Swapping side chains on a minibinder for a Bacillales acetyltransferase

The target is a GCN5-related N-acetyltransferase from Bacillales.

Target sequence: MKSEYQIRPYQEQDFPAIQRLNAAEGWNQLVRLHDRTKLAWQHSNAAFVVEHAGEVVGYVRGMTDTQVTLYICELLIDAEFRGQGLAQQLFARLHEAYPTTRIEVLASSSSESFYRGQAFRPFYGFRKSFE

Starting binder: GVSDEDITDESLDNEEAAVKFIKKLLNVNEENAEYIVDTMKYIIKKGVKKGISADDTAAKLKKVYGLEEEGEVGKLFKKFTKALYKRIKKKRKQ

Folding the sequences together gives this model.
Amino acid sequence: MKSEYQIRPYQEQDFPAIQRLNAAEGWNQLVRLHDRTKLAWQHSNAAFVVEHAGEVVGYVRGMTDTQVTLYICELLIDAEFRGQGLAQQLFARLHEAYPTTRIEVLASSSSESFYRGQAFRPFYGFRKSFE
Amino acid sequence: GVSDEDITDESLDNEEAAVKFIKKLLNVNEENAEYIVDTMKYIIKKGVKKGISADDTAAKLKKVYGLEEEGEVGKLFKKFTKALYKRIKKKRKQ
């Protein structure tokens, strides 16, 4: 019996599922800025989805120079599918795709312990908003 | 615009009609309205499955789209959402 989960590259037809997941998680700006979010996915070169029984249940959207740095913009697993190692599988798939890069992310206070548990080393980051 | 009278069996049962209703209500293009209706159905189905009330489900969706509780648009969106919730819940029992 094949694995219940499949990780594959993001495709444009996945975008409705991306927005459903964003809405369910309460990431409302990504939902409200529909066209902008869609373009962000189109311009992201390190994007993968987790598929379960033909439905997308998680994703990672990242950007990379393919050689040195891979930056994770968003990582989301449907709440009903958490605790099963799916985020770890997404990290492994990113590494497989771009093996010479280091993976970087700006964690929130609520996600810090998760990334520490995934062997991410903390670094200081700054975010500036012009809006 | 749209009104309570536009919340009909057709707008609740027919995807195209639901999209037209949402497009007019929220003043968005057709593609965005399609995504909104798709997301509404998804959130409603999850809410029904988990036993989350129609009121709480509507409140979540209003928050997702930044709709004001007191405005005509927000009130009508809530009515449409609750009607759709009842329709989806009824179909789930069949």

The structures and binding effects described here are a model's computed best guesses, and none was measured.

The first variant combined V2L, Y35N and A59D, and predicted binding was about the same. On the binder's third helix, Tyr35 had rested against the target's Phe15, Pro16 and His34. Asn35 gave up Phe15 but reached Gln19 and hydrogen-bonded to His34, perhaps an even trade. The other swaps made no lasting contact, and the starting design remained the template.

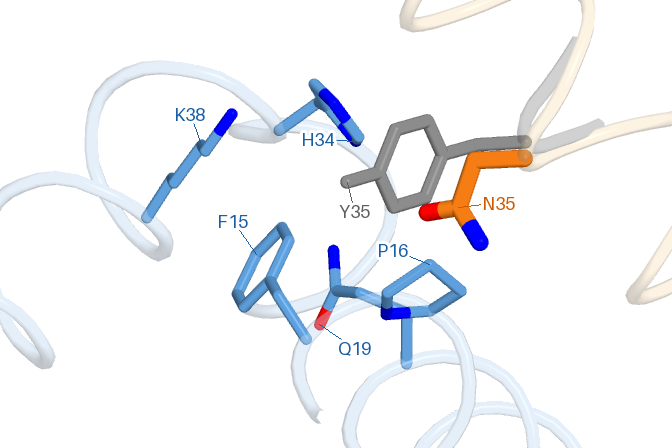
Y35N near the target's Phe15, Pro16 and His34, with the old side chain in gray, the new one in orange and target residues in blue. Only one of the repeated predictions is pictured each time, with dashes for its possible hydrogen bonds; the description keeps to bonds found in a majority of the models.

Y42S, K60R and V64E together were predicted to bind far more weakly. Tyr42 had lain against the target's Arg20 and hydrogen-bonded to its Asp78. On the binder's fourth helix, Lys60 had bonded to the backbone of target Ala24, while Val64 nestled against target Ala23, Asn28 and Val31. The variant could not be placed reliably, so no single swap could be blamed.

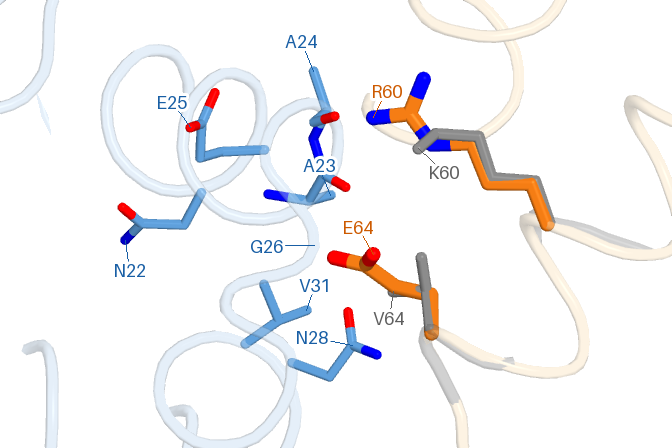
V64E and K60R, laid onto the earlier pose, near the target's Ala23, Ala24, Asn28 and Val31.

For Y35S alone, the predicted effect was positive. The small serine only grazed the target's Gln19 and His34, but contacts appeared nearby: binder Asn29 hydrogen-bonded to target Asp35, binder Glu31 leaned on target Lys38, and binder Thr39 met target Arg20. Removing the ring may have let the helix settle more comfortably. This variant became the template.

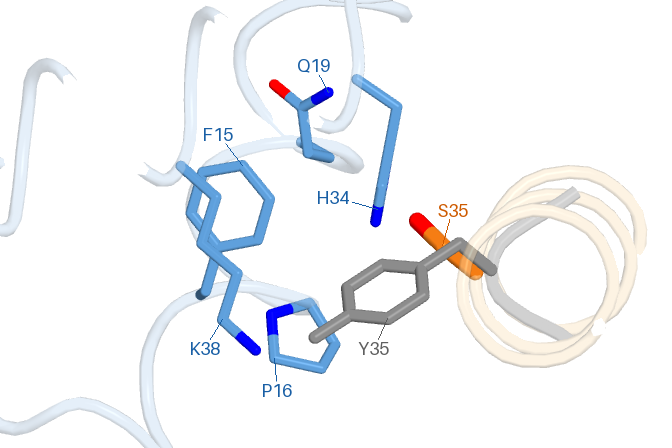
Y35S beside the target's Phe15, Pro16, Gln19 and His34.

V64F was expected to reduce affinity sharply. The valine's fit against the target's Ala23, Asn28 and Val31 gave way to an uncertain pose, suggesting that this spot had no room for an aromatic ring.

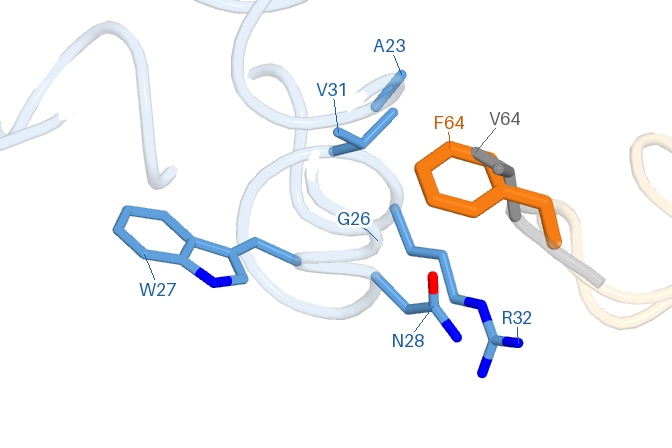
V64F among the target's Ala23, Asn28, Val31 and Arg32.

With V64S, predicted binding was weaker. Serine kept the backbone hydrogen bond to the target's Arg32, which needs no particular side chain, but lost valine's packing. Binder Lys60 also let go of the backbone of target Ala23. A small polar group probably left the spot underfilled.

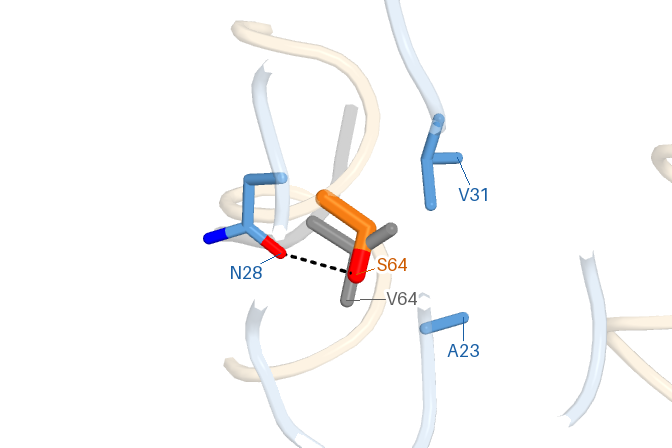
V64S facing the target's Ala23, Asn28 and Val31.

The I43W variant was predicted to bind much more weakly. Ile43, on the third helix, had sat against the target's Ala23, and with tryptophan no dependable pose emerged. An alanine surface lets helices approach closely, and so large a ring may have held them apart.

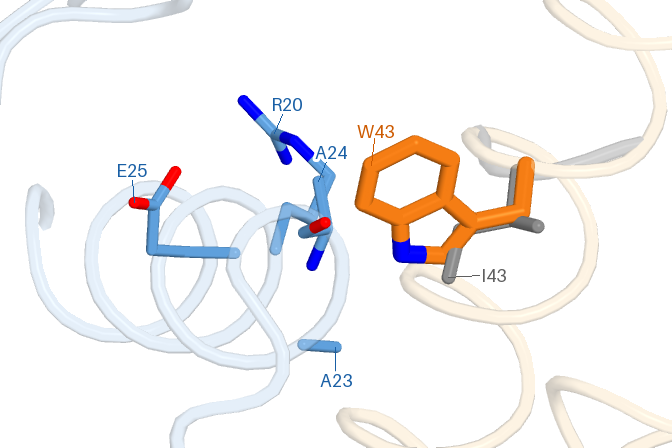
I43W, laid onto the earlier pose, near the target's Arg20, Ala23 and Ala24.

G66Y, in the loop after the fourth helix, was expected to hurt binding. Glycine had hardly reached the target's Arg32, whereas tyrosine lay against both Asn28 and Arg32. However, binder Lys60 and Lys63 lost hydrogen bonds to target Ala23 and Arg32, respectively. The new packing seems to have come at the neighboring helix's expense.

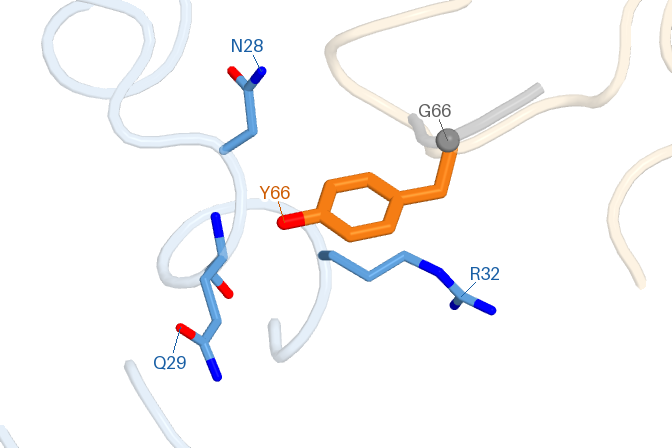
G66Y next to the target's Asn28, Gln29 and Arg32.

Combining N29K, N32F and V64I left predicted binding essentially unchanged. Lys29 replaced a hydrogen bond to the target's Asp35 with a salt bridge, and Phe32 added target Arg32 to the existing His34 contact. Ile64 still touched target Ala23 but lost Asn28 and Val31, while binder Lys60 lost its hydrogen bonds to the target backbone. Gains and losses may have canceled, and the template was kept.

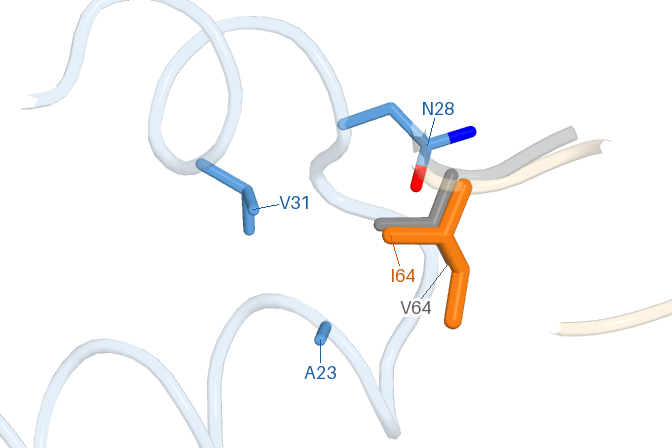
V64I beside the target's Ala23, Asn28 and Val31.

The predicted effect of V64H was strongly negative. As with phenylalanine, the binder had no convincing placement. Histidine is both bulkier and more polar than valine, likely a poor match for the snug space by the target's Ala23 and Val31.

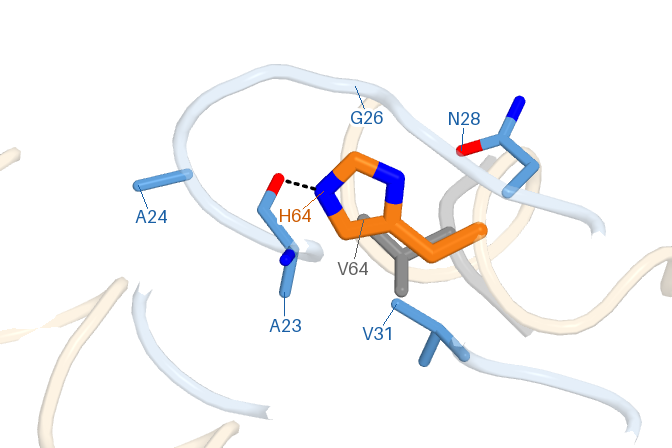
V64H near the target's Ala23, Ala24, Asn28 and Val31.

A variant carrying S35E, D38E and T39L was expected to lose a great deal of affinity. Glu35 hydrogen-bonded to the target's His34, and Leu39 reached target Ala23 as well as Arg20, but Glu38 lost the salt bridge that Asp38 had made with Arg20. Farther along, binder Tyr42 and Lys46 both lost their bonds to target Asp78, and binder Ile43 left target Ala23. The longer side chains may together have shifted the helix.

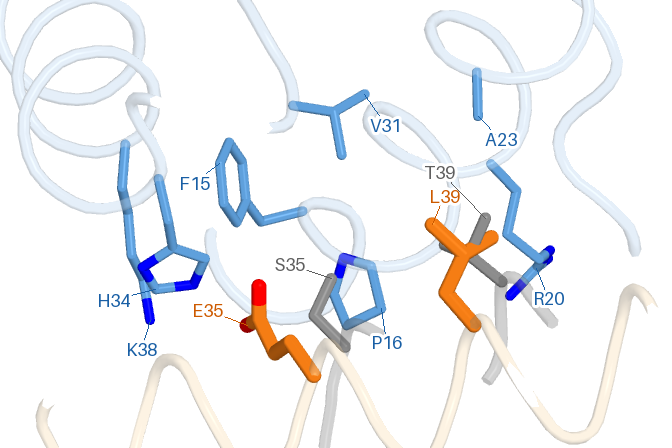
S35E and T39L near the target's Pro16, Arg20, Ala23 and His34.

D38E by itself made little difference to predicted binding. Here glutamate kept the salt bridge to the target's Arg20 and also touched Pro16. Other contacts were reshuffled, with binder Lys49 replacing Lys50 in a salt bridge to target Glu80. Either acid apparently served, so this swap alone did not explain the previous loss. The template kept Asp38.

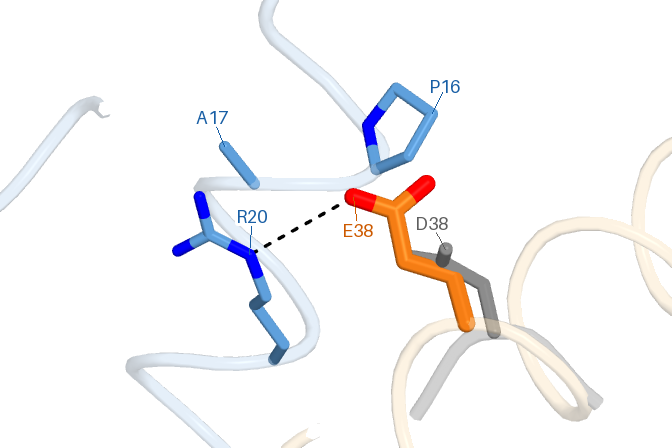
D38E facing the target's Pro16, Ala17 and Arg20.

N32Y, Y65F and G66E together were predicted to bind more weakly. Tyr32 and Phe65 kept their predecessors' contacts with the target's His34 and Val31, respectively, and Glu66 gained a salt bridge to target Arg32. Yet binder Thr39 left target Arg20, and binder Lys60 loosened its hold on target Ala23 and Ala24. This echoed G66Y, though the glycine swap was not isolated here.

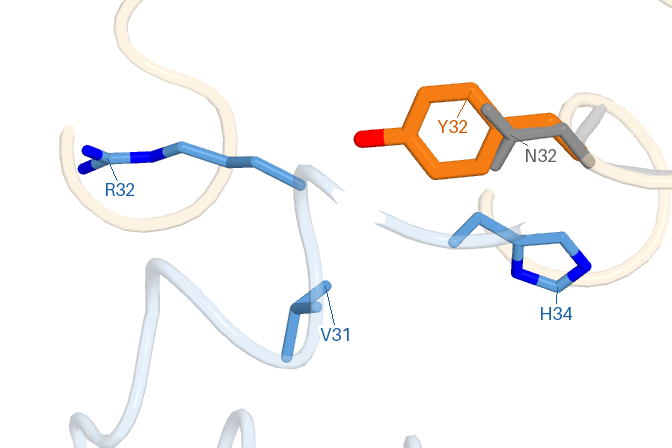
N32Y by the target's Val31, Arg32 and His34.

Y42E was expected to hurt binding severely. Tyrosine had offered a ring to the target's Arg20 and a hydroxyl to its Asp78, and without it the pose was uncertain. Glutamate might seem a natural partner for arginine, but it removed that flat surface and probably brought a negative charge too near Asp78.

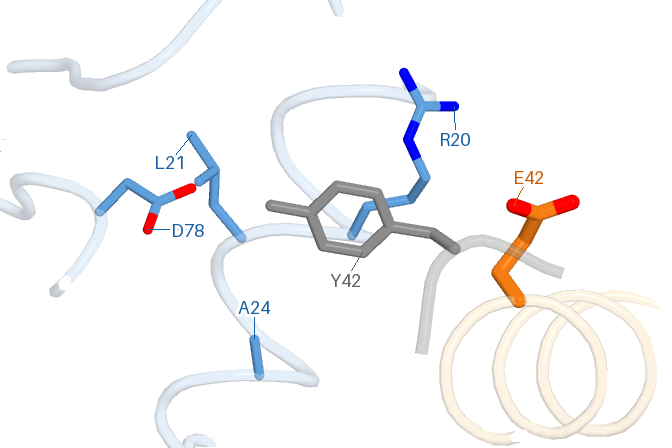
Y42E near the target's Arg20, Leu21, Ala24 and Asp78.

With E15V, T39I and K93N, predicted binding was stronger. Where Thr39 had touched only the target's Arg20, Ile39 spread across Gln19, Arg20 and Ala23. Binder Ile43 moved from target Ala23 to Ala24, and binder Val64 also left Ala23. Positions 15 and 93 stayed out of regular contact, making the added nonpolar packing of Ile39 a plausible but unproven cause. All three swaps entered the template.

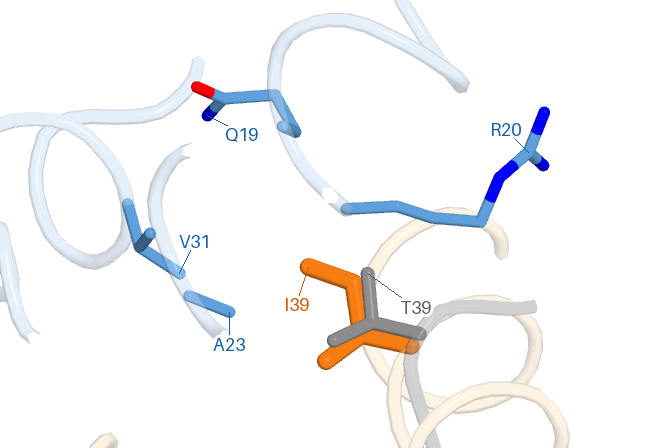
T39I against the target's Gln19, Arg20, Ala23 and Val31.

For E31R, N32S and V64I, the predicted effect was negative. Arg31 traded Glu31's salt bridge with the target's Lys38 for one with target Asp35, and Ser32 only brushed target His34. Ile64 gained target Ala23 but lost Val31. Any of these losses could have contributed.

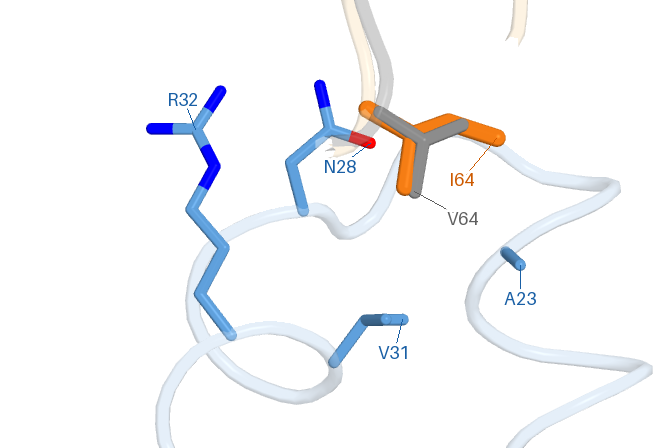
V64I near the target's Ala23, Asn28, Val31 and Arg32.

N32F on its own was expected to enhance affinity. At this early position in the third helix, asparagine had contacted the target's His34, while phenylalanine lay against both His34 and Arg32. Aromatic rings pack well with histidine and arginine, which probably outweighed binder Glu31 coming close to the like-charged target Asp35. The earlier combination may have masked this benefit, although its template also differed. Phe32 was carried forward.

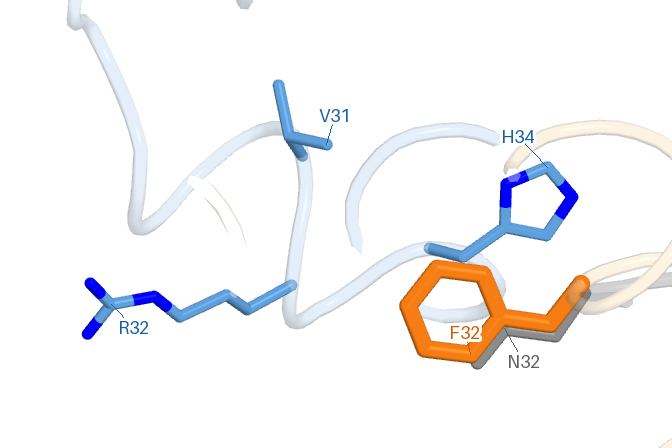
N32F beside the target's Val31, Arg32 and His34.

The E31W variant was predicted to bind far more weakly. Tryptophan touched the target's Phe15, His34, Asp35 and Lys38 and removed the charge clash, but it gave up the salt bridge to Lys38. Binder Lys63 also lost its backbone hydrogen bond to target Asn28. The broader packing apparently could not compensate, though the contacts do not fully explain so large a drop.

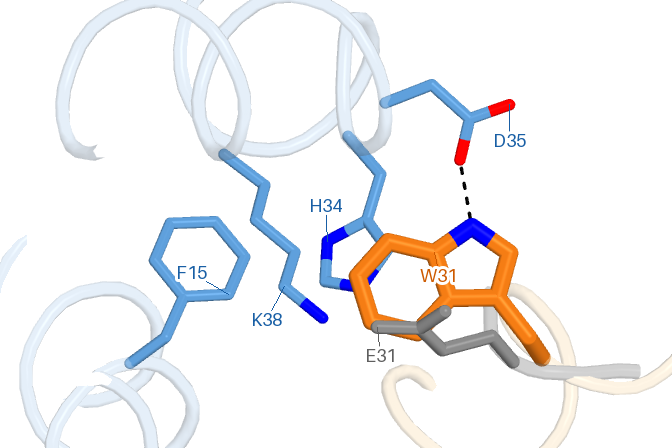
E31W among the target's Phe15, His34, Asp35 and Lys38.

The best design overall carried E15V, N32F, Y35S, T39I and K93N. It was predicted to bind much more tightly than the starting design, with a confidently modelled interface.

Final binder: GVSDEDITDESLDNVEAAVKFIKKLLNVNEEFAESIVDIMKYIIKKGVKKGISADDTAAKLKKVYGLEEEGEVGKLFKKFTKALYKRIKKKRNQ

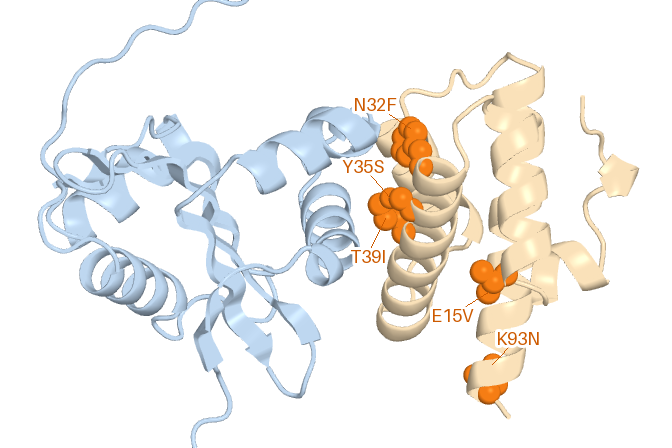
The final complex, with the target in pale blue, the binder in pale orange and side chains that differ from the start as orange spheres.

For this target, the predictions favor compact nonpolar side chains on the binder's third and fourth helices. Val64 suited the space by target Ala23, Asn28 and Val31, where rings were too disruptive, serine seemed too small and isoleucine showed no clear advantage. Ile43 fitted by target Ala24, and, less certainly, Ile39 by target Gln19, Arg20 and Ala23. Rings were favored in specific places: Phe32 against target Arg32 and His34, and Tyr42 against target Arg20, with Tyr65 retained beside target Val31. Binder position 35 did best as a small serine.

Around that core, the predictions favor keeping complementary charges: binder Glu31 for target Lys38, an acid at binder position 38 for target Arg20, and binder Lys46 and Lys50 for target Asp78 and Glu80, although those lysines were never swapped. They also favor preserving the hydrogen bonds from binder Lys60 and Lys63 to the target, and leaving Gly66 alone. They argue against bulky rings at binder positions 31, 43, 64 and 66, an acid at 42, and new contacts that displace established ones.